# Reading the interface of a minibinder for a DUF3850 protein

The target is a DUF3850 domain-containing protein from Flavobacterium: MKHELKIYPEHYRNVLLGLKKVEVRLNNRNYQENDLLLLNEYDPNKQKYTGGQVIRKVDFIIKDVAGLAHNYVVLQISKPL

The starting design is a minibinder of 70 residues: MSPAEAYRRALRQGREPSRRTKRALAREILREFRARGKPLTAEALAAFDGQLLNALAEVLREEQERRRRS

A model of the two together, with the target as the first chain:
Amino acid sequence: MKHELKIYPEHYRNVLLGLKKVEVRLNNRNYQENDLLLLNEYDPNKQKYTGGQVIRKVDFIIKDVAGLAHNYVVLQISKPL
Amino acid sequence: MSPAEAYRRALRQGREPSRRTKRALAREILREFRARGKPLTAEALAAFDGQLLNALAEVLREEQERRRRS
Repeated sequence: MKHELKIYPEHYRNVLLGLKKVEVRLNNRNYQENDLLLLNEYDPNKQKYTGGQVIRKVDFIIKDVAGLAHNYVVLQISKPL
Repeated sequence: MSPAEAYRRALRQGREPSRRTKRALAREILREFRARGKPLTAEALAAFDGQLLNALAEVLREEQERRRRS
């Protein structure tokens, strides 16, 4: 399954560089292990997608833990290949 | 030295903080959020850098796995 998601420039850069290996998201997409995240860079100040895109795979889904907001998940992600 | 100080010191020196330091800081943040009743959302965590978020995820995953085993 593929999910197209908006990501702000600072987080986009960190994911692209391999420094950020997680995504914290409201689970309105029913994320599953091995799903693909198509992270599209979106500049909120210009209200435009920049054209940057990075693809990651969901390796593990953290949910139902103390402190995590209702219906939120923490996704551990990696390069698909 | 506190985990936050160790974390900042490593970054000032151009070094990656140790895994132990990152995880210790992540636990402190979780404790603070939980004590104050602040939910972990994307917005609440937006200010944390990726390395710290990586460690936070590790800590939370371990908690989830422990609960499933008990």

Binder helix 4 crosses the target's strands at Val22, Phe60 and Ile62, and hydrogen-bonds to the backbone of flanking loops. The binder loop between helices 2 and 3 runs alongside target Gly67 to Ala69, while helix 3 rests against target Val24.

All structures and binding outcomes here come from a predictive model, with none measured in the laboratory. Each mutant is built on, and compared with, the best design so far, called the working design.

## The target's strands and the loop beside them

Q: What does A46Q/R61D do, with one replacement in binder helix 3 and one in helix 4?

A: The mutant comes out far behind in the prediction. Ala46 only grazes target His11, but Arg61 lies against target Phe60 and Ile62 and hydrogen-bonds to Gln76. After the replacements, the model cannot place the binder reliably. Aspartate's shorter reach and opposite charge may be responsible, though Gln46 could contribute.

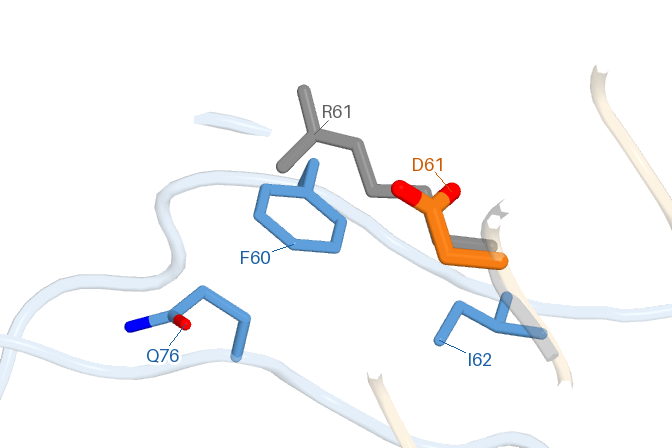
R61D is shown with the old side chain in gray, the new one in orange, and target Phe60, Ile62 and Gln76 in blue. Here and below, any dashes link polar atoms that lie close in one sampled model; the discussion ignores those that don't recur across predictions.

Q: How does A42Y/L60F fare, adding aromatic rings to helices 3 and 4?

A: By the model, it is less likely to bind. Tyr42 keeps alanine's contact with target Val24 and adds Tyr72. Binder Phe60 keeps leucine's contacts with target Ile62 and Val65 and adds Gly67 and Leu68. However, binder Thr41 and Leu40 lose their packing against those same added partners, so the rings seem to displace existing contacts.

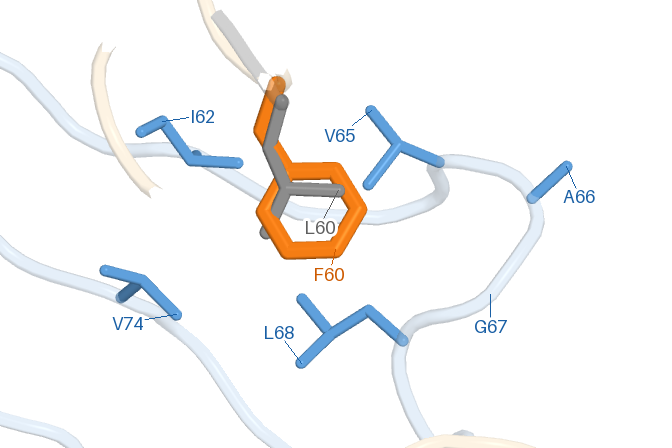
L60F is shown with target Ile62, Val65, Gly67 and Leu68.

Q: What follows from the binder loop replacements L40P/F48T?

A: Predicted binding becomes much less likely. Leu40 nestles against target Gly67 and Leu68 and makes backbone hydrogen bonds with Gly67 and Ala69, while Phe48 has no lasting target partner. The mutant's placement is uncertain. Proline lacks a backbone NH and could break that pairing, although its effect is not separated from that of Thr48.

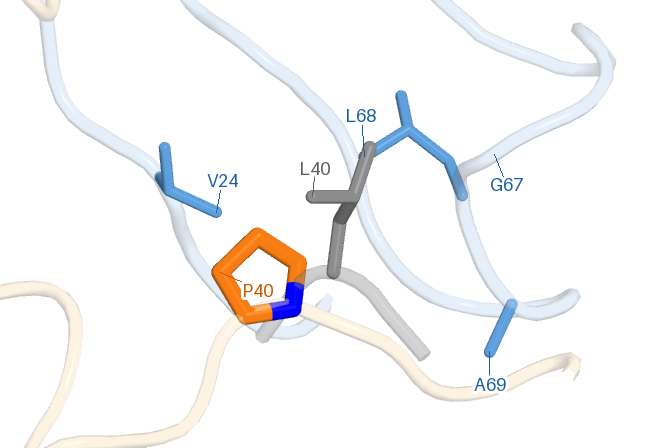
L40P is shown with target Val24, Gly67, Leu68 and Ala69.

Q: What happens with A57M alone, in the middle of helix 4?

A: It falls far behind in the prediction. Alanine's methyl group sits against target Val22, and with methionine the model finds no convincing arrangement. The longer side chain probably lacks room where the helix approaches the strands.

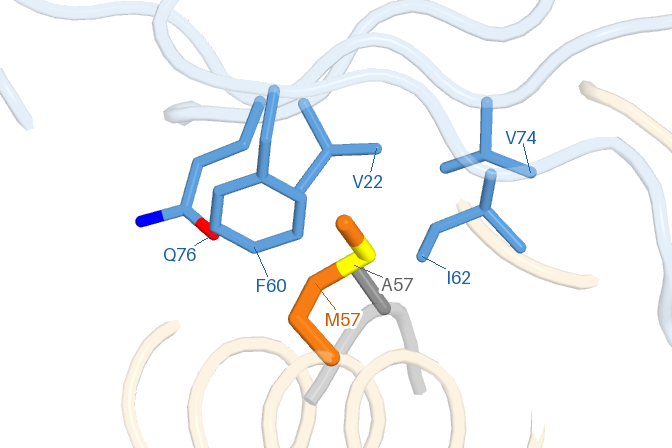
A57M is shown with target Val22, Phe60, Ile62, Val74 and Gln76.

Q: How does A46L/R61P, in helices 3 and 4, compare?

A: The model makes it much less likely to bind, and yields no dependable complex. Proline cannot reproduce arginine's reach to target Phe60, Ile62 and Gln76, and it tends to distort the middle of a helix. Added bulk from Leu46 near target His11 may also matter. The starting sequence remains the working design.

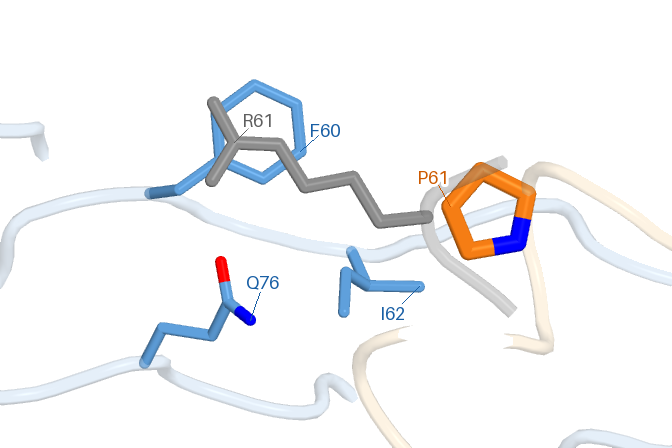
R61P, laid onto the earlier design's pose, is shown with target Phe60, Ile62 and Gln76.

## The rim around binder helix 3

Q: What does F48Y do in the loop between helices 3 and 4?

A: This mutant comes out ahead in the prediction and becomes the working design. Tyrosine adds a hydroxyl to the ring, but neither residue consistently touches the target, so the contacts do not explain the gain.

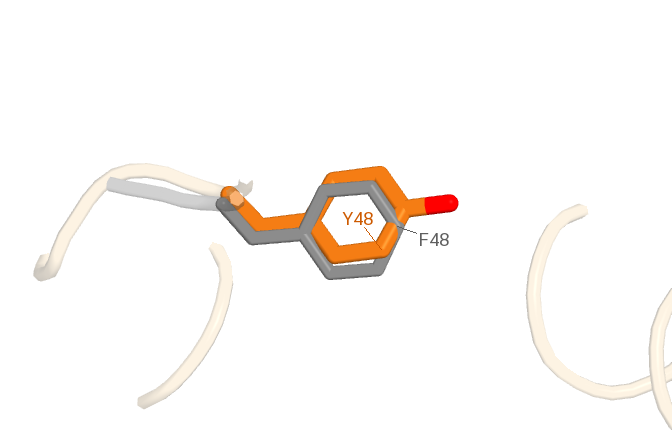
F48Y is shown with no target residue close enough to be drawn.

Q: With Tyr48 in place, what comes of E32G/A46S in helices 2 and 3?

A: Binding is more likely, by the model, and both replacements are carried forward. Position 32 has no regular target contact before or after, and Ser46 brushes target His11 just as alanine does. A small polar residue appears acceptable there, but the contacts reveal no cause, and neither replacement can be credited alone.

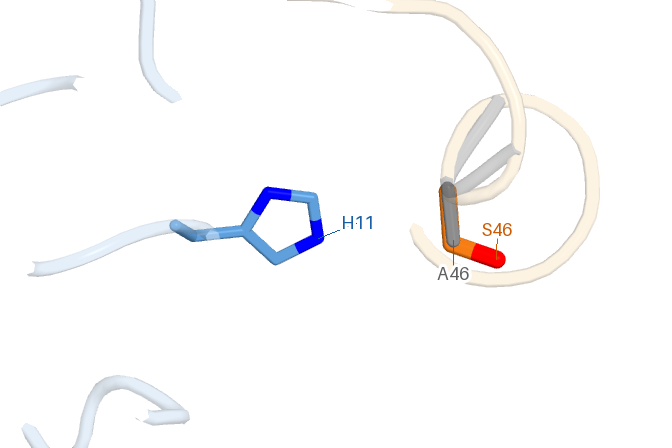
A46S is shown beside target His11.

## The target's Ala66 loop and Phe60 patch

Q: What is the effect of L40F/R61T, in the binder's contact loop and helix 4?

A: The prediction puts it far behind. Phe40 preserves leucine's backbone bonds and its packing against target Gly67 and Leu68. Thr61 still reaches target Phe60 and Gln76 but loses Ile62. That loss, threonine's poor helix propensity or the bulkier ring could each play a part.

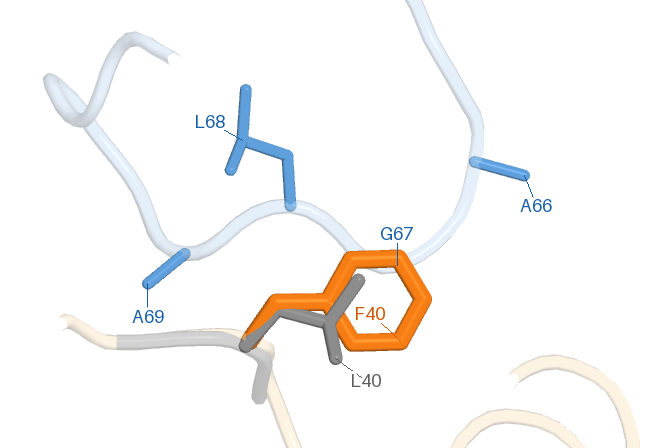
L40F is shown with target Ala66, Gly67, Leu68 and Ala69.

Q: How does R34V, in helix 2, fare by itself?

A: It is much less likely to bind, by the model. Arg34 leans on target Ala66 and hydrogen-bonds to its backbone, whereas valine merely skims Ala66 and Gly67. Farther away, binder Leu60 loses target Ile62, and binder Gln64 loses its bond to target Ile61 while gaining contact with Val65. Arginine's long hydrogen-bonding side chain may therefore help seat the whole binder.

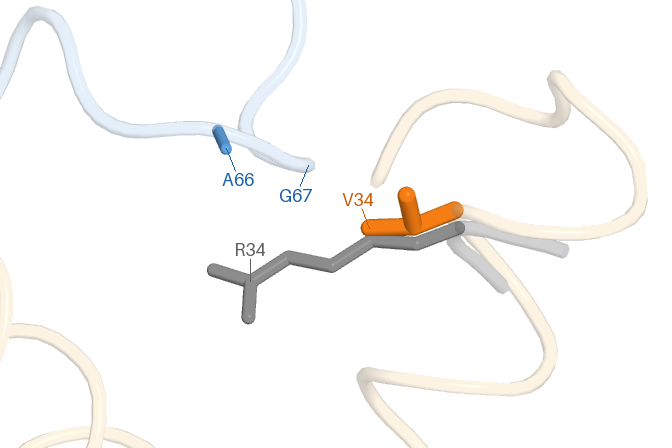
R34V is shown with target Ala66 and Gly67.

## Helix 4 and the target's Leu19 loop

Q: What happens when helix 4 receives N54F/A57V?

A: The mutant lands far behind in the prediction, with no trustworthy placement. Asn54 hydrogen-bonds to the backbone of target Leu19 and Lys21, which a phenyl ring cannot do. Ala57 fits against target Val22 and Gln76, where branched valine may crowd the surface, as suspected for methionine. Either replacement could account for the result.

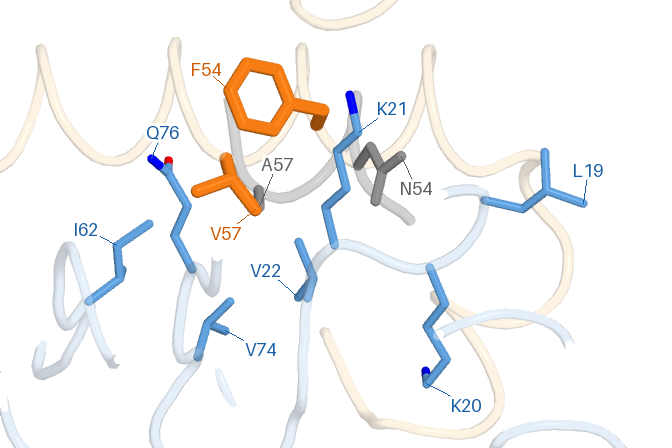
N54F/A57V is shown with target Leu19, Lys21, Val22 and Gln76.

Q: What about A6R/G50P, in helix 1 and at the start of helix 4?

A: It comes out ahead in the prediction, and both replacements join the working design. Position 6 stays out of regular contact. Gly50 scarcely meets target Leu19 and Lys20, while proline settles against both and against Asn14. Proline is well tolerated in a helix's first turn, so it plausibly adds surface and rigidity, although Arg6 may share the credit.

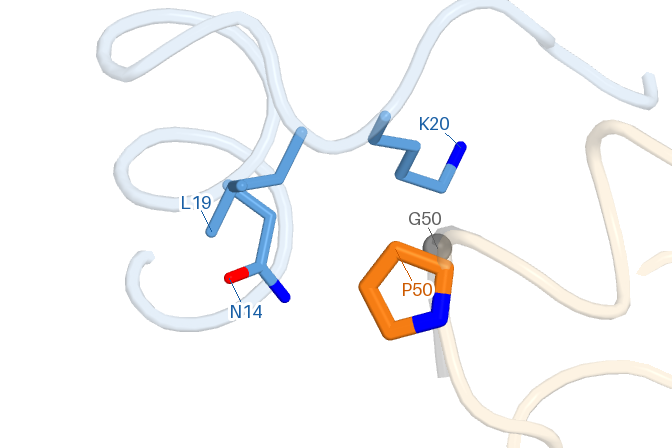
G50P is shown with target Asn14, Leu19 and Lys20.

## The binder's Leu40 loop and the face of helix 4

Q: What does K38G/L40F do within the binder's contact loop?

A: By the model, binding becomes less likely. Position 38 only grazes target Gly67 either way, and Phe40 retains leucine's contacts while adding target Ala66. Binder Ala42, Leu45 and Leu53 gain contact with target Tyr72, Val24 and Val22, respectively, while binder Thr41 loses Tyr72. The ring may shift the fit, or glycine may loosen the loop.

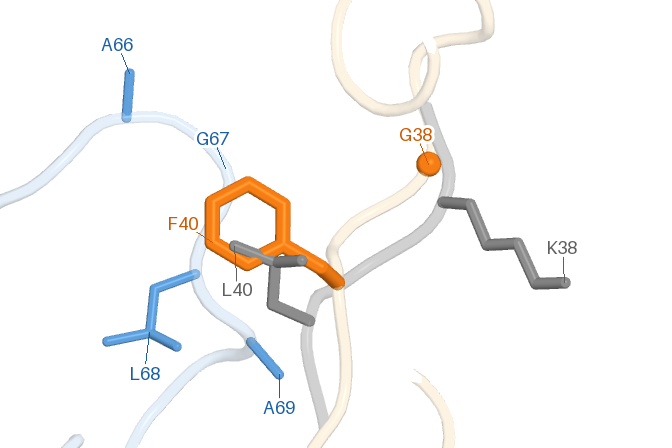
K38G/L40F is shown with target Ala66, Gly67, Leu68 and Ala69.

Q: How does L40Y/R61Q compare with the working design?

A: It trails far behind in the prediction. Tyr40 keeps leucine's contacts and adds packing and a hydrogen bond at target Ala66, with the same surrounding shifts as in the preceding mutant. Gln61 retains arginine's target partners, Phe60, Ile62 and Gln76. The contacts hardly explain so large a drop, though the lost positive charge or the ring's bulk might.

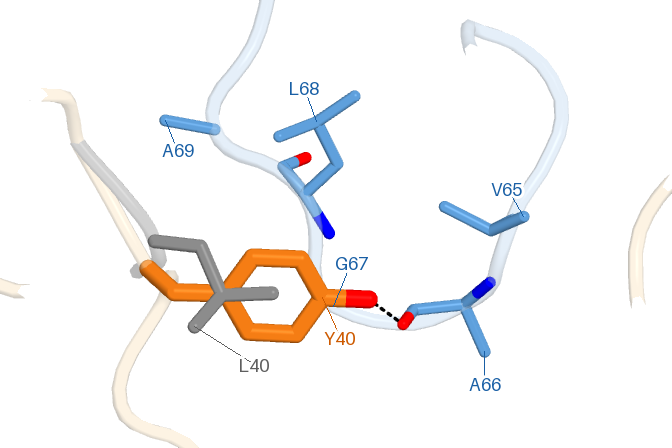
L40Y is shown with the target loop from Val65 to Ala69.

Q: What does the single replacement L53M do in helix 4?

A: The prediction is about level, and the working design keeps leucine. Leu53 lightly brushes target Lys20 and Val22, while flexible methionine rests more fully on Val22. Either hydrophobic side chain seems to fit, and the closer contact brings no clear benefit.

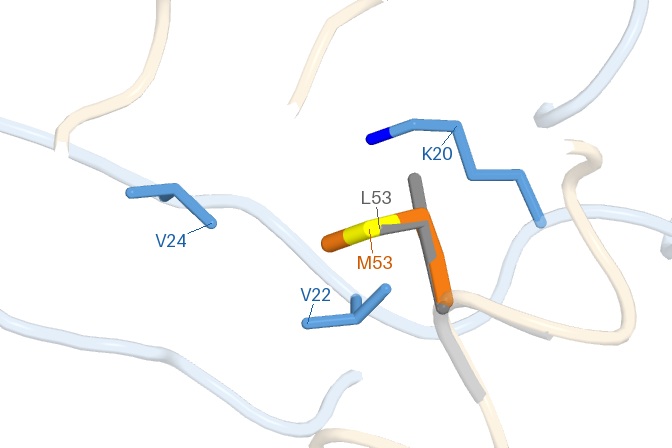
L53M is shown with target Lys20, Val22 and Val24.

Q: What results from L40W/R67V, in the contact loop and near the end of helix 4?

A: The mutant is far less likely to bind, by the model. Trp40 maintains leucine's contacts, and binder Leu45 and Leu53 gain target Val24 and Val22. Valine, however, gives up Arg67's hydrogen bond to the backbone of target Asp64. That aspartate also loses its contacts with binder Gln64 and its salt bridge with binder Arg68. Loss of this polar network is a plausible cause, though tryptophan may add to it.

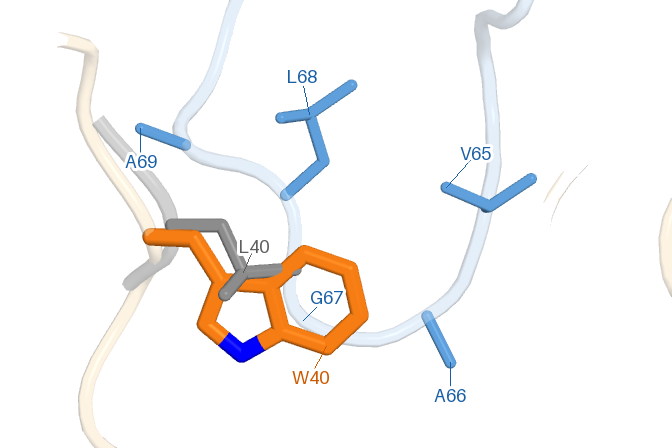
L40W is shown with the target loop from Val65 to Ala69.

Q: How does P50I/Q51D fare at the start of helix 4?

A: It comes out behind in the prediction. Ile50 keeps proline's contacts with target Asn14 and Lys20 but loses Leu19, and Asp51 gives up glutamine's faint contact with that same leucine. Poorer coverage of Leu19 or the loss of proline's rigidity could explain this.

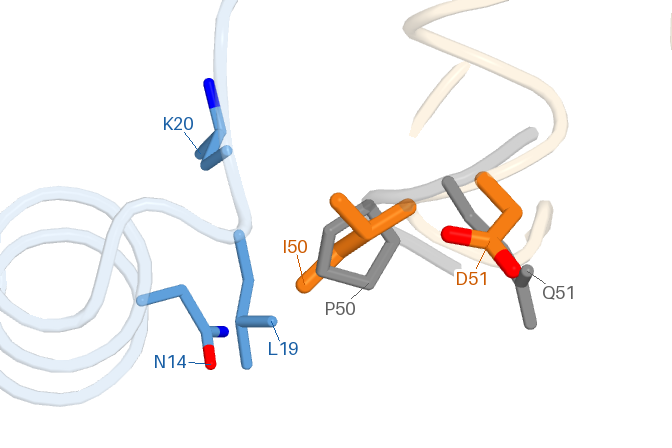
P50I/Q51D is shown with target Asn14, Leu19 and Lys20.

## The whole interface

The best design carries A6R/E32G/A46S/F48Y/G50P and comes out far ahead of the start in the prediction, with a confidently modelled interface.

Its sequence is: MSPAERYRRALRQGREPSRRTKRALAREILRGFRARGKPLTAEALSAYDPQLLNALAEVLREEQERRRRS

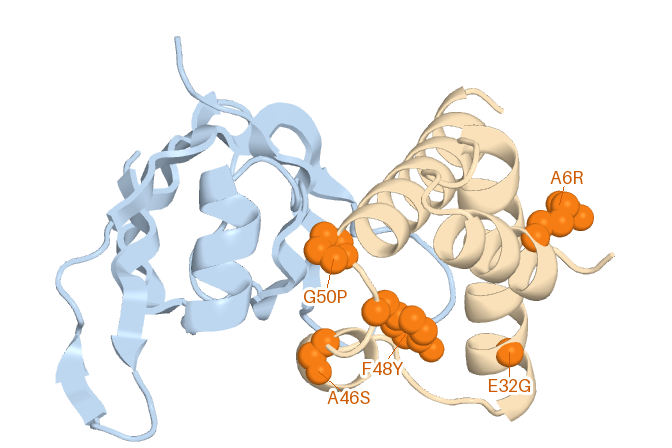
The final complex is shown with the target in pale blue, the binder in pale orange, and side chains that differ from the start as orange spheres.

The predictions favor a binder that combines closely fitted packing with hydrogen bonds to the target's backbone. Along target Ala66 to Ala69, that means a long hydrogen-bond donor in binder Arg34, and an aliphatic side chain with an available backbone NH in Leu40. Across the strands, it means small Ala57, hydrophobic Leu60 and long, positive Arg61. Polar Asn54, Gln64, Arg67 and Arg68 tie helix 4 to the target on either side.

At the rim, the favored design has Pro50 against target Asn14, Leu19 and Lys20, and small Ser46 near target His11, although each arrives with a second replacement. Binder Tyr48 helps by itself, for no evident interface reason.

The predictions argue most directly against valine at binder position 34 and methionine at 57. Paired replacements also caution against proline or aromatic rings at 40, rings at 42, 54 or 60, and giving up Arg61 or Arg67. Extra contacts alone do not put a mutant ahead, and the predicted gains all leave the central residues intact.